The target is a dynein light chain from an oomycete, a small subunit of the dynein motor complex. The binding site combined a helical face with the neighboring N-terminal strand and loop, and the binder was a 122-residue nanobody. All structures and outcomes here reflect a model's prediction of the interface, and none was measured in a laboratory.

Target sequence: MRGKVSSKTVVYAEDMTEPMLDKVTTLAKDAFQLQITAGKTFSSIADFIRRNMEKEYGRGWNCVVGNSFGAFVTHEIKTYVYFSVTFGVSILLWKT

Starting nanobody: QVQLQESGGGLVQAGGSLRLSCAASGSTSGILNMGWYRQAPGKEREFVATIFWSGSTDYADSVKGRFTISRDNAKNTVYLQMNSLKPEDTAVYYCAVLRRSRTSSDELERYWGQGTQVTVSS

In silico complex, binder last:
């Protein structure tokens, strides 16, 4: 099976430590491998990211994955990012 | 090319356990993830579990809490510990590896093992 995964990480907005941002970016890239190969839905991708952040950084994480959306959220200091790792798909992740 | 060798399948009673192994050899640089899929008679092959190069894991909902995927230190062998087995887990289990193409970093290549039978009796 052959497919394309060429994409750039673009961070649109963040309030997050650099190690945490690196973790989030890695989780997102991992998750999208399975969207390509196993047909994982956007909600499953969001759940994967949320659960893995919970394991390392505690409870209260929320994640939205989609093509286009608007959002305002209340978040704890240093626990917010709005970013993309694959063209046409945006991710919003925050902790409350 | 990547070659995959599965082992550890067999017959087991419901509630029992099995541990599958898959060793990858050949052109193993650039592996992104390794994992397991399964196919029961008359059904499509379905995702079971994967471990990513990063160490993160993901599971199908039907196996969460019962199956655990892990990897050796060299990251070329993966294991699937299957506990609390049910008759509906009966299938041929296939190891799969996803890696970046050696000739184009934009392309992915997926490799499959030959499969190992798991049969769970009532």
């Amino acid at each position: 099976m052959r497919g394309k995964v060429s994409s750039k990480t673009v961070v649109y907005a963040e309030d997050m430590t650099e190690p945490m941002l690196d973790k989030v970016t890695t989780l997102a890239k991992d998750a999208f491998q399975l969207q390509i190969t196993a047909g994982k839905t956007f909600s499953s991708i969001a759940d994967f990211i949320r659960r893995n952040m919970e394991k390392e950084y505690g409870r209260g994480w929320n994640c939205v994955v989609g093509n286009s959306f608007g959002a305002f959220v209340t978040h704890e200091i240093k626990t917010y990012v709005y970013f993309s790792v694959t063209f046409g798909v945006s991710i919003l992740l925050w902790k409350t | 090319q990547v070659q995959l060798q599965e082992s550890g399948g067999g017959l087991v009673q419901a509630g029992g356990s099995l541990r599958l192994s898959c060793a990858a050899s050949g052109s193993t640089s650039g592996i992104l993830n390794m994992g397991w899929y399964r196919q029961a008679p008359g059904k499509e092959r379905e995702f079971v579990a994967t471990i990513f190069w990063s160490g993160s894991t993901d599971y199908a909902d039907s196996v969460k809490g019962r199956f655990t995927i892990s990897r050796d230190n060299a990251k070329n062998t993966v294991y699937l510990q299957m506990n609390s087995l049910k008759p509906e887990d009966t299938a041929v289990y296939y190891c799969a590896v996803l890696r970046r193409s050696r000739t184009s970093s934009d392309e992915l290549e997926r490799y499959w093992g030959q499969g190992t039978q798991v049969t769970v009796s009532s």

Residues are numbered sequentially along each chain, without an antibody numbering scheme. In the starting design, CDR2 and nearby framework residues lay against the helical face, around target Asp30, Leu34 and Phe48, while CDR3 ran alongside target Met1 to Val5. Every step mutated the current lead and was compared with it.

The first step was p.Leu108Trp/p.Arg110Leu, in CDR3. Leu108 had formed a backbone hydrogen bond with target Gly3 and packed on Val5, while Arg110 had touched target Met1 and Thr37 and hydrogen-bonded to both backbones. The pair was expected to enhance affinity and became the current lead. Trp108 kept the backbone bond and spread across target Met1 through Val5 and Ile36, and Leu110 held Met1 but released Thr37. Binder Tyr37 gained packing on target Thr37 and Ala38, and binder Glu109 on target Arg2. The broad indole probably covered the strand better than leucine could, although neither mutation was tested alone.

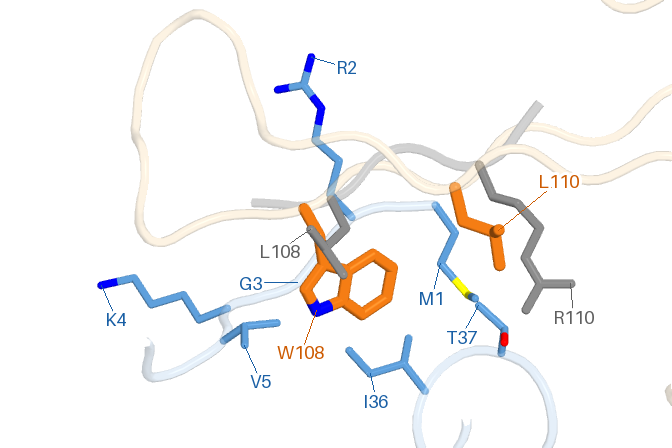
The p.Leu108Trp/p.Arg110Leu mutations near target Met1 to Val5, Ile36 and Thr37, with old side chains gray, new ones orange and target residues blue. The close-ups each come from a single predicted structure, whose polar contacts are dashed; the description keeps to bonds found in a majority of the models.

Step two, p.Leu32Phe/p.Asp58Asn, changed a CDR1 leucine that grazed target Gln33 and a CDR2 aspartate that packed on target Leu34 and Phe48 and formed salt bridges with Lys40 and Arg51. It was predicted to be severely damaging, and the model could not place the binder reliably. Neutralizing a charge between basic target residues was a plausible cause, though the bulkier Phe32 may have contributed.

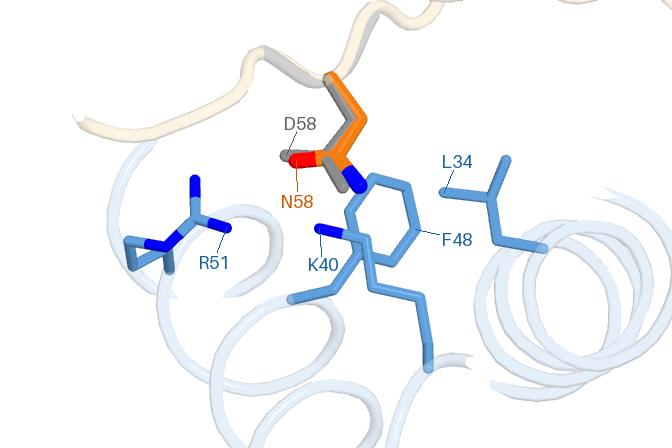
The p.Asp58Asn mutation overlaid on the earlier pose, with target Leu34, Lys40, Phe48 and Arg51.

Next came p.Ser56Asn, at a CDR2 serine in only light contact with target Leu27, Asp30, Phe48 and Asn52. The predicted effect was positive, and the mutation was carried forward. Asn56 formed a hydrogen bond with target Asp30, already a partner of binder Ser54. The longer amide apparently brought a donor within reach of the carboxylate.

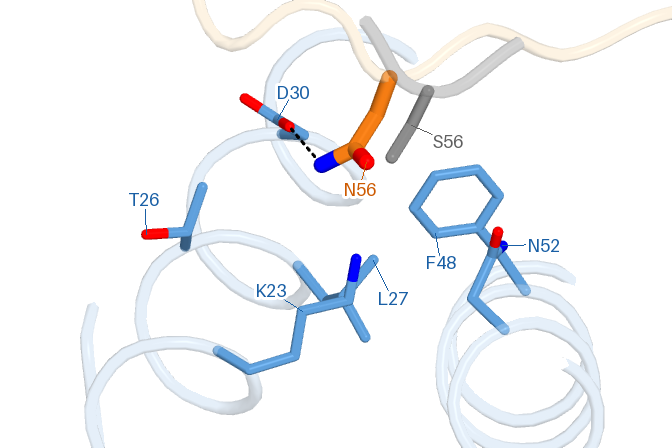
The p.Ser56Asn mutation among target Leu27, Asp30, Phe48 and Asn52.

In step four, p.Phe52Leu/p.Arg100Leu replaced a CDR2 ring that rested on target Asp30, Gln33, Leu34 and Phe48, along with a CDR3 arginine that brushed target Val5. This was computed to be highly unfavorable, with no dependable binding pose. Since Arg100 had contributed little contact, the likelier problem was that leucine could not reproduce the flat packing surface of Phe52.

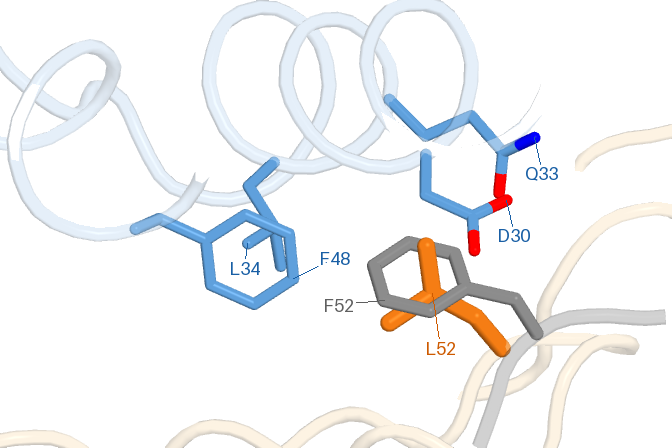
The p.Phe52Leu mutation beside target Asp30, Gln33, Leu34 and Phe48.

Step five, p.Phe52Tyr/p.Glu109Arg, added a hydroxyl to that same ring and reversed the charge of Glu109, which by then had a salt bridge with target Arg2. The combination was expected to reduce affinity sharply, and the binder's position became uncertain. Arg109 would have faced a like charge, and the tyrosine hydroxyl may have lacked room against the helix. Either could have accounted for the result.

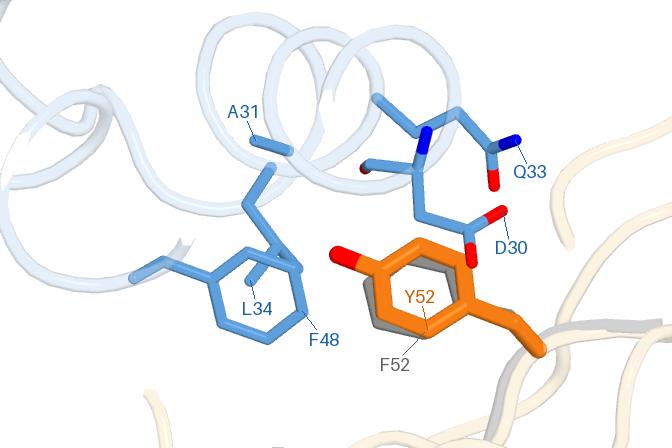
The p.Phe52Tyr mutation superimposed on the earlier pose, near target Asp30, Ala31, Gln33, Leu34 and Phe48.

The single mutation p.Thr50Leu then enlarged a CDR2 residue that packed on target Leu34. It was computed to be unfavorable and was dropped. Leu50 still reached target Leu34, but the binder's framework residue Phe47 no longer did. The larger side chain seemed to crowd out a neighbor, so extra hydrophobic bulk brought no benefit here.

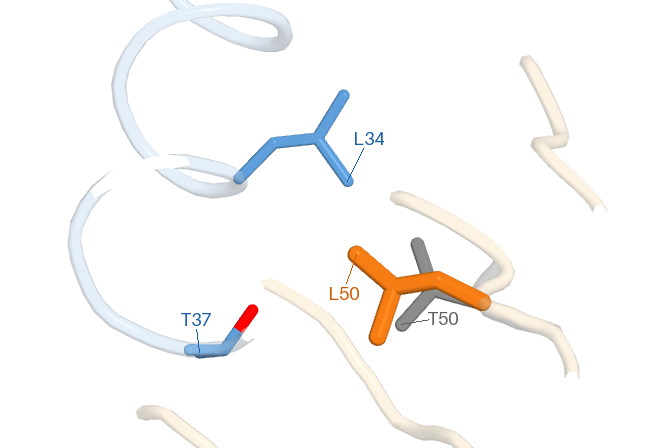
The p.Thr50Leu mutation next to target Leu34 and Thr37.

Step seven, p.Phe52Gly, removed the side chain lying on target Asp30, Gln33, Leu34 and Phe48. The predicted effect was strongly negative, and no convincing complex emerged. With nothing else changed, this was direct evidence that the design depended on Phe52. Glycine presumably left a gap over the helix and may also have loosened CDR2.

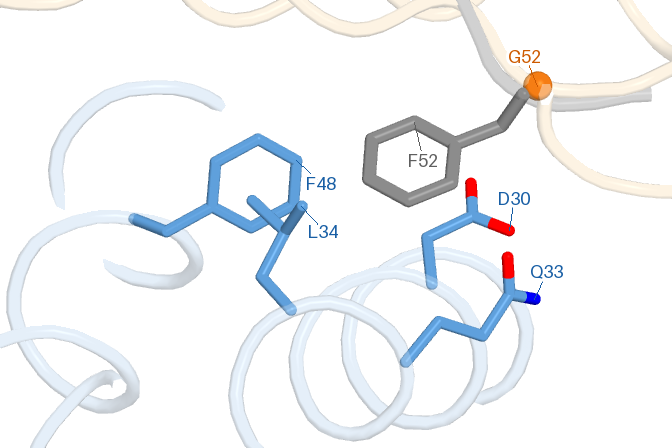
The p.Phe52Gly mutation laid onto the earlier pose, with target Asp30, Gln33, Leu34 and Phe48.

In step eight, p.Phe52Gly/p.Glu107Pro/p.Leu110Glu combined that ring removal with two CDR3 mutations. Glu107 had skimmed target Gly3, Lys4 and Val5, and Leu110 had packed on target Met1 and bonded to its backbone. The set was predicted to be very damaging, again without a trustworthy pose. Gly52 alone had done as much, so little could be learned about the proline or the new charge.

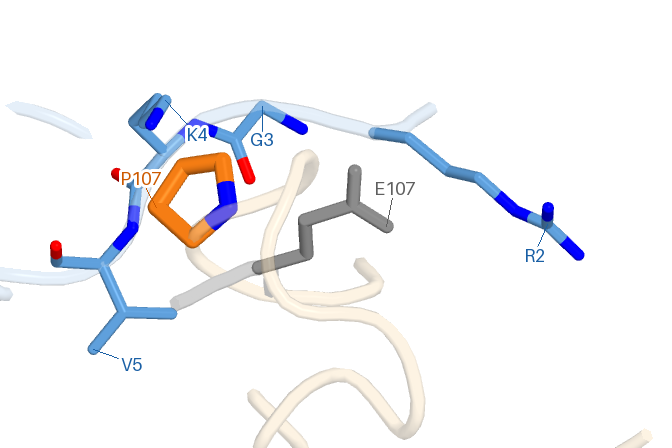
The p.Glu107Pro mutation overlaid on the earlier pose, alongside target Arg2 to Val5.

Step nine was p.Arg100Leu/p.Trp108Leu. Arg100 had only brushed target Val5, whereas Trp108 had covered target Met1 through Val5 and Ile36 and hydrogen-bonded to the backbones of Gly3 and Lys4. A large reduction in affinity was expected. Leu108 retained just the Gly3 bond and Val5 packing, Leu100 made no lasting contact, and binder Leu98 lost target Ile36. The shrunken footprint pointed to the tryptophan as the important loss.

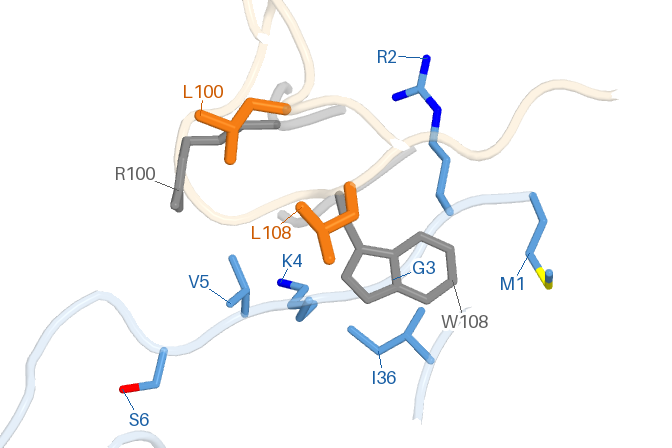
The p.Arg100Leu/p.Trp108Leu mutations near target Met1 to Ser6 and Ile36.

The tenth step, p.Ser54Ala/p.Glu107Asp, removed the hydroxyl that bonded to target Asp30 and shortened the glutamate lying loosely along target Gly3 to Val5. It was computed to be markedly unfavorable. The binder shifted, Ala54 had no consistent target contact, and binder Trp108 slipped off target Met1, although Asp107 packed on target Lys4. Losing a polar anchor on the helix may have allowed the movement.

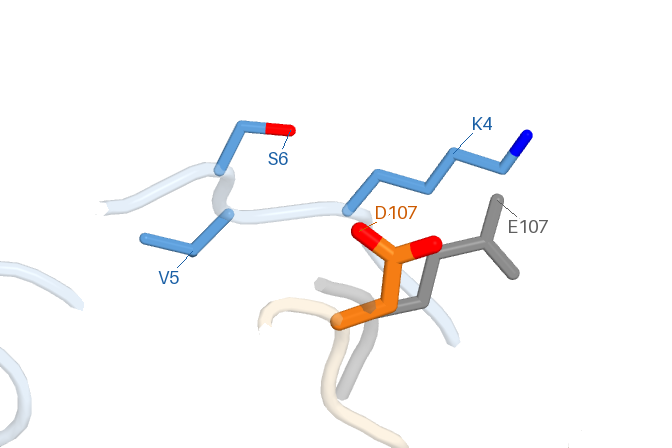
The p.Glu107Asp mutation near target Lys4, Val5 and Ser6, with the old binder laid onto the new pose.

Step eleven, p.Ser54Arg, exchanged the same hydrogen-bonding serine for a long, positive side chain near target Asp30. It was predicted to be severely damaging, leaving the pose unresolved. A salt bridge was conceivable from charge alone, but arginine was probably too large. Together with the alanine variant, this suggested that the position needed to be both small and polar.

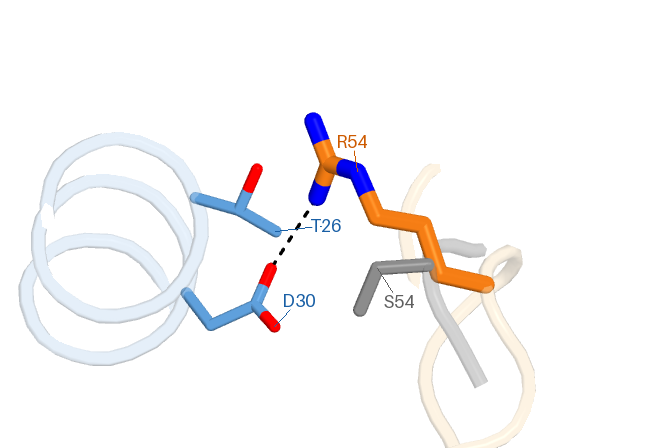
The p.Ser54Arg mutation beside target Thr26 and Asp30.

Three residues changed in step twelve, p.Leu32Thr/p.Asp106Trp/p.Trp108Gln. Leu32 had grazed target Gln33, Asp106 had made a backbone hydrogen bond with target Val5, and Trp108 had spanned the target's N-terminal strand and Ile36. The predicted effect was heavily negative. Thr32 remained marginal, Trp106 packed on target Ser6 and Lys8 without the Val5 bond, and Gln108 kept only the backbone bond to target Gly3. Binder Phe47 and Thr50 also lost target Leu34. A tryptophan elsewhere in the loop apparently could not replace the one at 108.

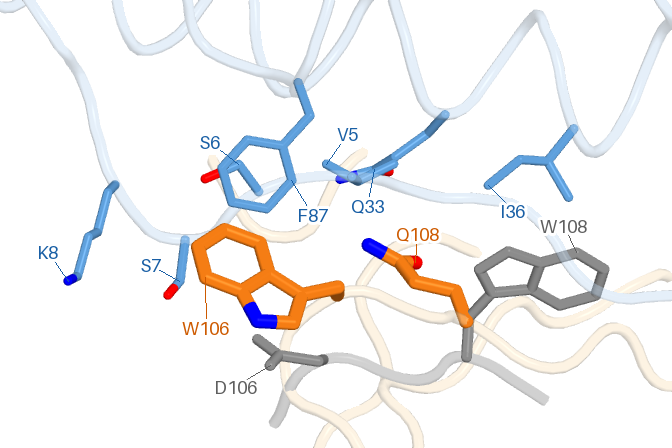
The p.Asp106Trp/p.Trp108Gln mutations with target Val5 to Lys8, Gln33, Ile36 and Phe87.

Step thirteen, p.Phe52His/p.Glu107Met/p.Leu110Phe, altered the ring on the target helix, the glutamate skimming target Gly3 to Val5, and the leucine on target Met1. It was expected to reduce affinity greatly, and the model settled on no reliable arrangement. A smaller, more polar ring may have suited target Leu34 and Phe48 poorly, but the three effects could not be separated.

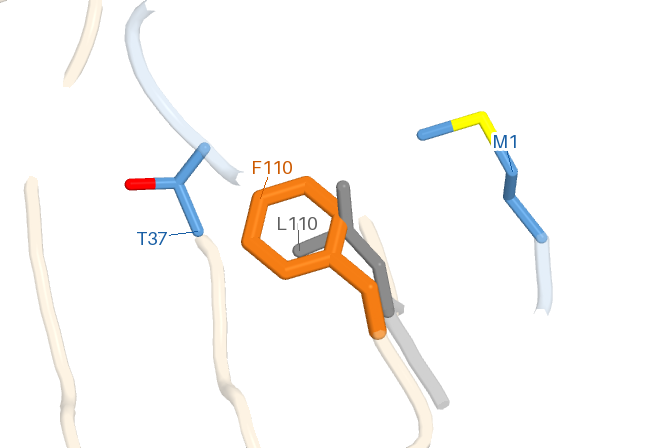
The p.Leu110Phe mutation superimposed on the earlier pose, near target Met1 and Thr37.

In step fourteen, p.Asp106Trp/p.Glu107Asp changed the residue bonded to the backbone of target Val5 and its loosely engaged neighbor. The pair was predicted to be tolerated, with essentially no change, and the current lead was retained. Trp106 packed on target Arg2 and Gly3, while Asp107 packed on Lys4 and Val5 and bonded to the backbones of Gly3 and Val5. The loop seemed to trade one set of strand contacts for a comparable one. This also made Ala54 and Gln108 the stronger suspects in steps ten and twelve.

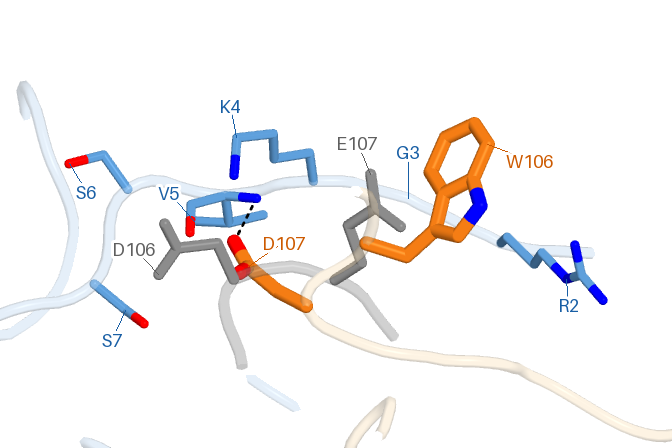
The p.Asp106Trp/p.Glu107Asp mutations along target Arg2 to Ser7.

Step fifteen was p.Phe52Lys/p.Leu98Ser/p.Leu110Asp. Phe52 had sat on the helical face, Leu98 on target Gln33, Ile36 and Thr37, and Leu110 on target Met1. This was computed to be deeply unfavorable, and no credible pose was found. Making all three hydrophobic side chains polar or charged probably stripped packing from both parts of the site.

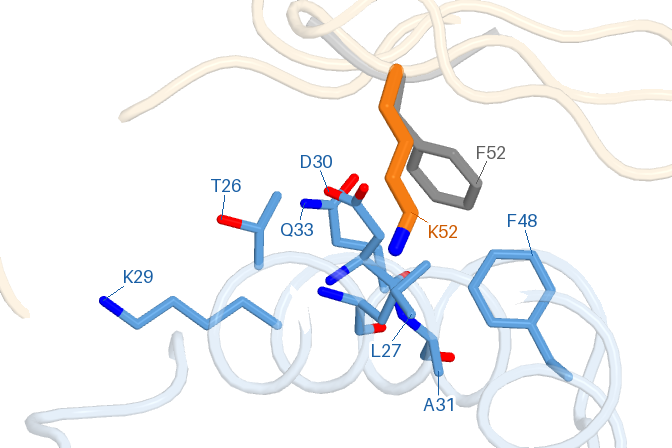
The p.Phe52Lys mutation laid onto the earlier pose, near target Asp30, Gln33 and Phe48.

Step sixteen brought p.Leu32Lys/p.Trp53Ser/p.Arg100Ser. Leu32 had grazed target Gln33, Trp53 had made no persistent target contact, and Arg100 had brushed target Val5. The set was predicted to be advantageous and became the current lead. Lys32 packed on target Gln33, while neither serine engaged the target steadily. Binder Asp106 gained packing on target Val5 and a hydrogen bond to Ser7, as binder Trp108 lost Val5. Trimming bulky side chains may have let the loops settle, but the contacts did not show which mutation mattered.

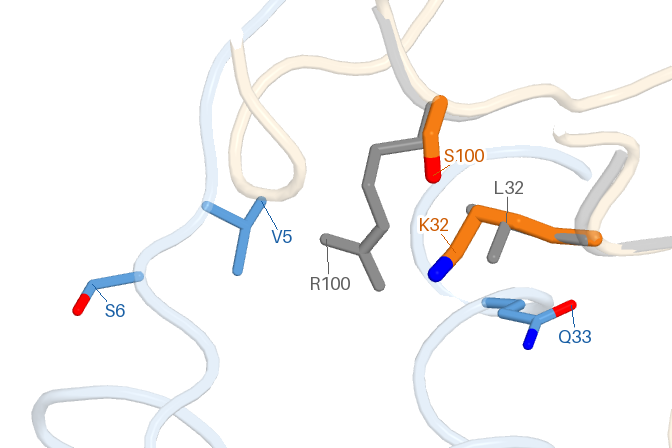
The p.Leu32Lys/p.Arg100Ser mutations with target Val5, Ser6 and Gln33.

Step seventeen, p.Asp58Asn/p.Trp108Leu/p.Leu110Arg, neutralized the aspartate paired with target Lys40 and Arg51. It also restored the starting residues in place of Trp108, on target Met1 to Lys4 and Ile36, and Leu110, on target Met1. The predicted effect was strongly negative. Asn58 kept its packing but lost the salt bridges, Leu108 packed only on target Val5, and Arg110 regained target Thr37. Binder Lys32, Tyr37 and Asp106 each lost packing as well. The recovered Thr37 contact apparently could not offset the missing charge and aromatic surface.

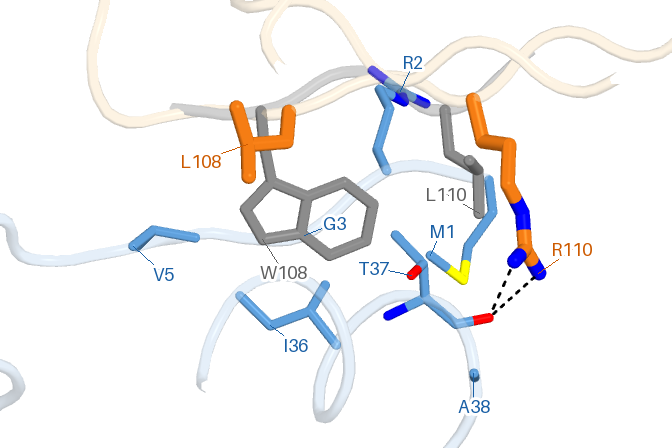
The p.Trp108Leu/p.Leu110Arg mutations near target Met1 to Gly3, Val5 and Ile36 to Ala38.

In step eighteen, p.Asn33Val/p.Phe52Trp/p.Asp58Asn replaced the CDR1 asparagine bonded to target Gln33, the ring on target Leu34 and Phe48, and the aspartate bridging target Lys40 and Arg51. It was expected to reduce affinity drastically, and the binder could not be placed with confidence. Lost polar partners and an oversized ring were all plausible causes.

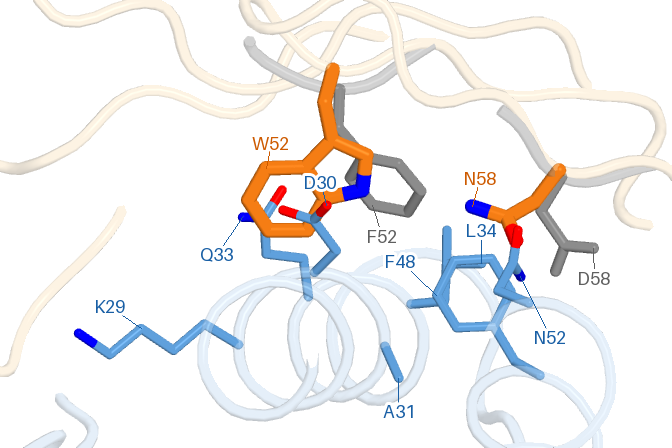
The p.Phe52Trp/p.Asp58Asn mutations overlaid on the earlier pose, near target Asp30, Gln33, Leu34 and Phe48.

The best design overall came from step sixteen and carried p.Leu32Lys/p.Trp53Ser/p.Ser56Asn/p.Arg100Ser/p.Leu108Trp/p.Arg110Leu. Its interface was modelled with confidence, and it was expected to enhance affinity greatly over the starting nanobody.

Final nanobody: QVQLQESGGGLVQAGGSLRLSCAASGSTSGIKNMGWYRQAPGKEREFVATIFSSGNTDYADSVKGRFTISRDNAKNTVYLQMNSLKPEDTAVYYCAVLRSSRTSSDEWELYWGQGTQVTVSS

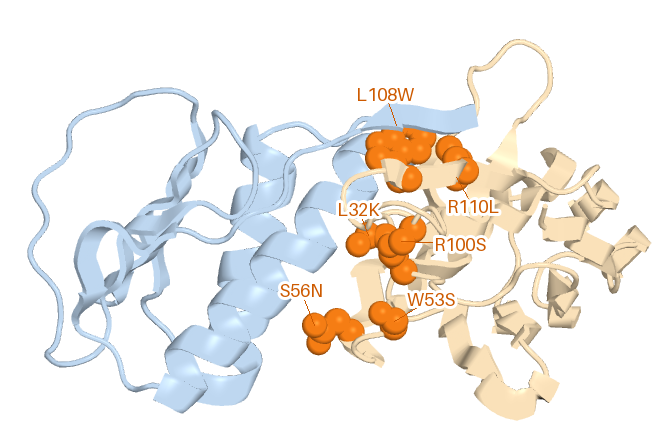
The whole final complex, with the target pale blue, the binder pale orange and side chains that differ from the start as orange spheres.

On the target's helical face, the predictions favored phenylalanine at binder position 52, over target Leu34 and Phe48, flanked by a compact Thr50 that left room for Phe47. Target Asp30 was best served by small neutral donors, Ser54 and Asn56. The basic target pair Lys40 and Arg51 appeared to want the negative charge of binder Asp58, though that position was never changed alone. Binder Asn33, Lys32 and Leu98 met target Gln33.

Along the target's N-terminal strand, the predictions favored backbone pairing with CDR3 and a broad tryptophan at 108, accompanied by Glu109 opposite target Arg2 and Leu110 on target Met1. Binder positions 106 and 107 had some latitude, and 53 and 100 did not need large side chains. The predictions argued against replacing Phe52, enlarging Thr50 or Ser54, removing the Ser54 hydroxyl, neutralizing Asp58 or shrinking Trp108.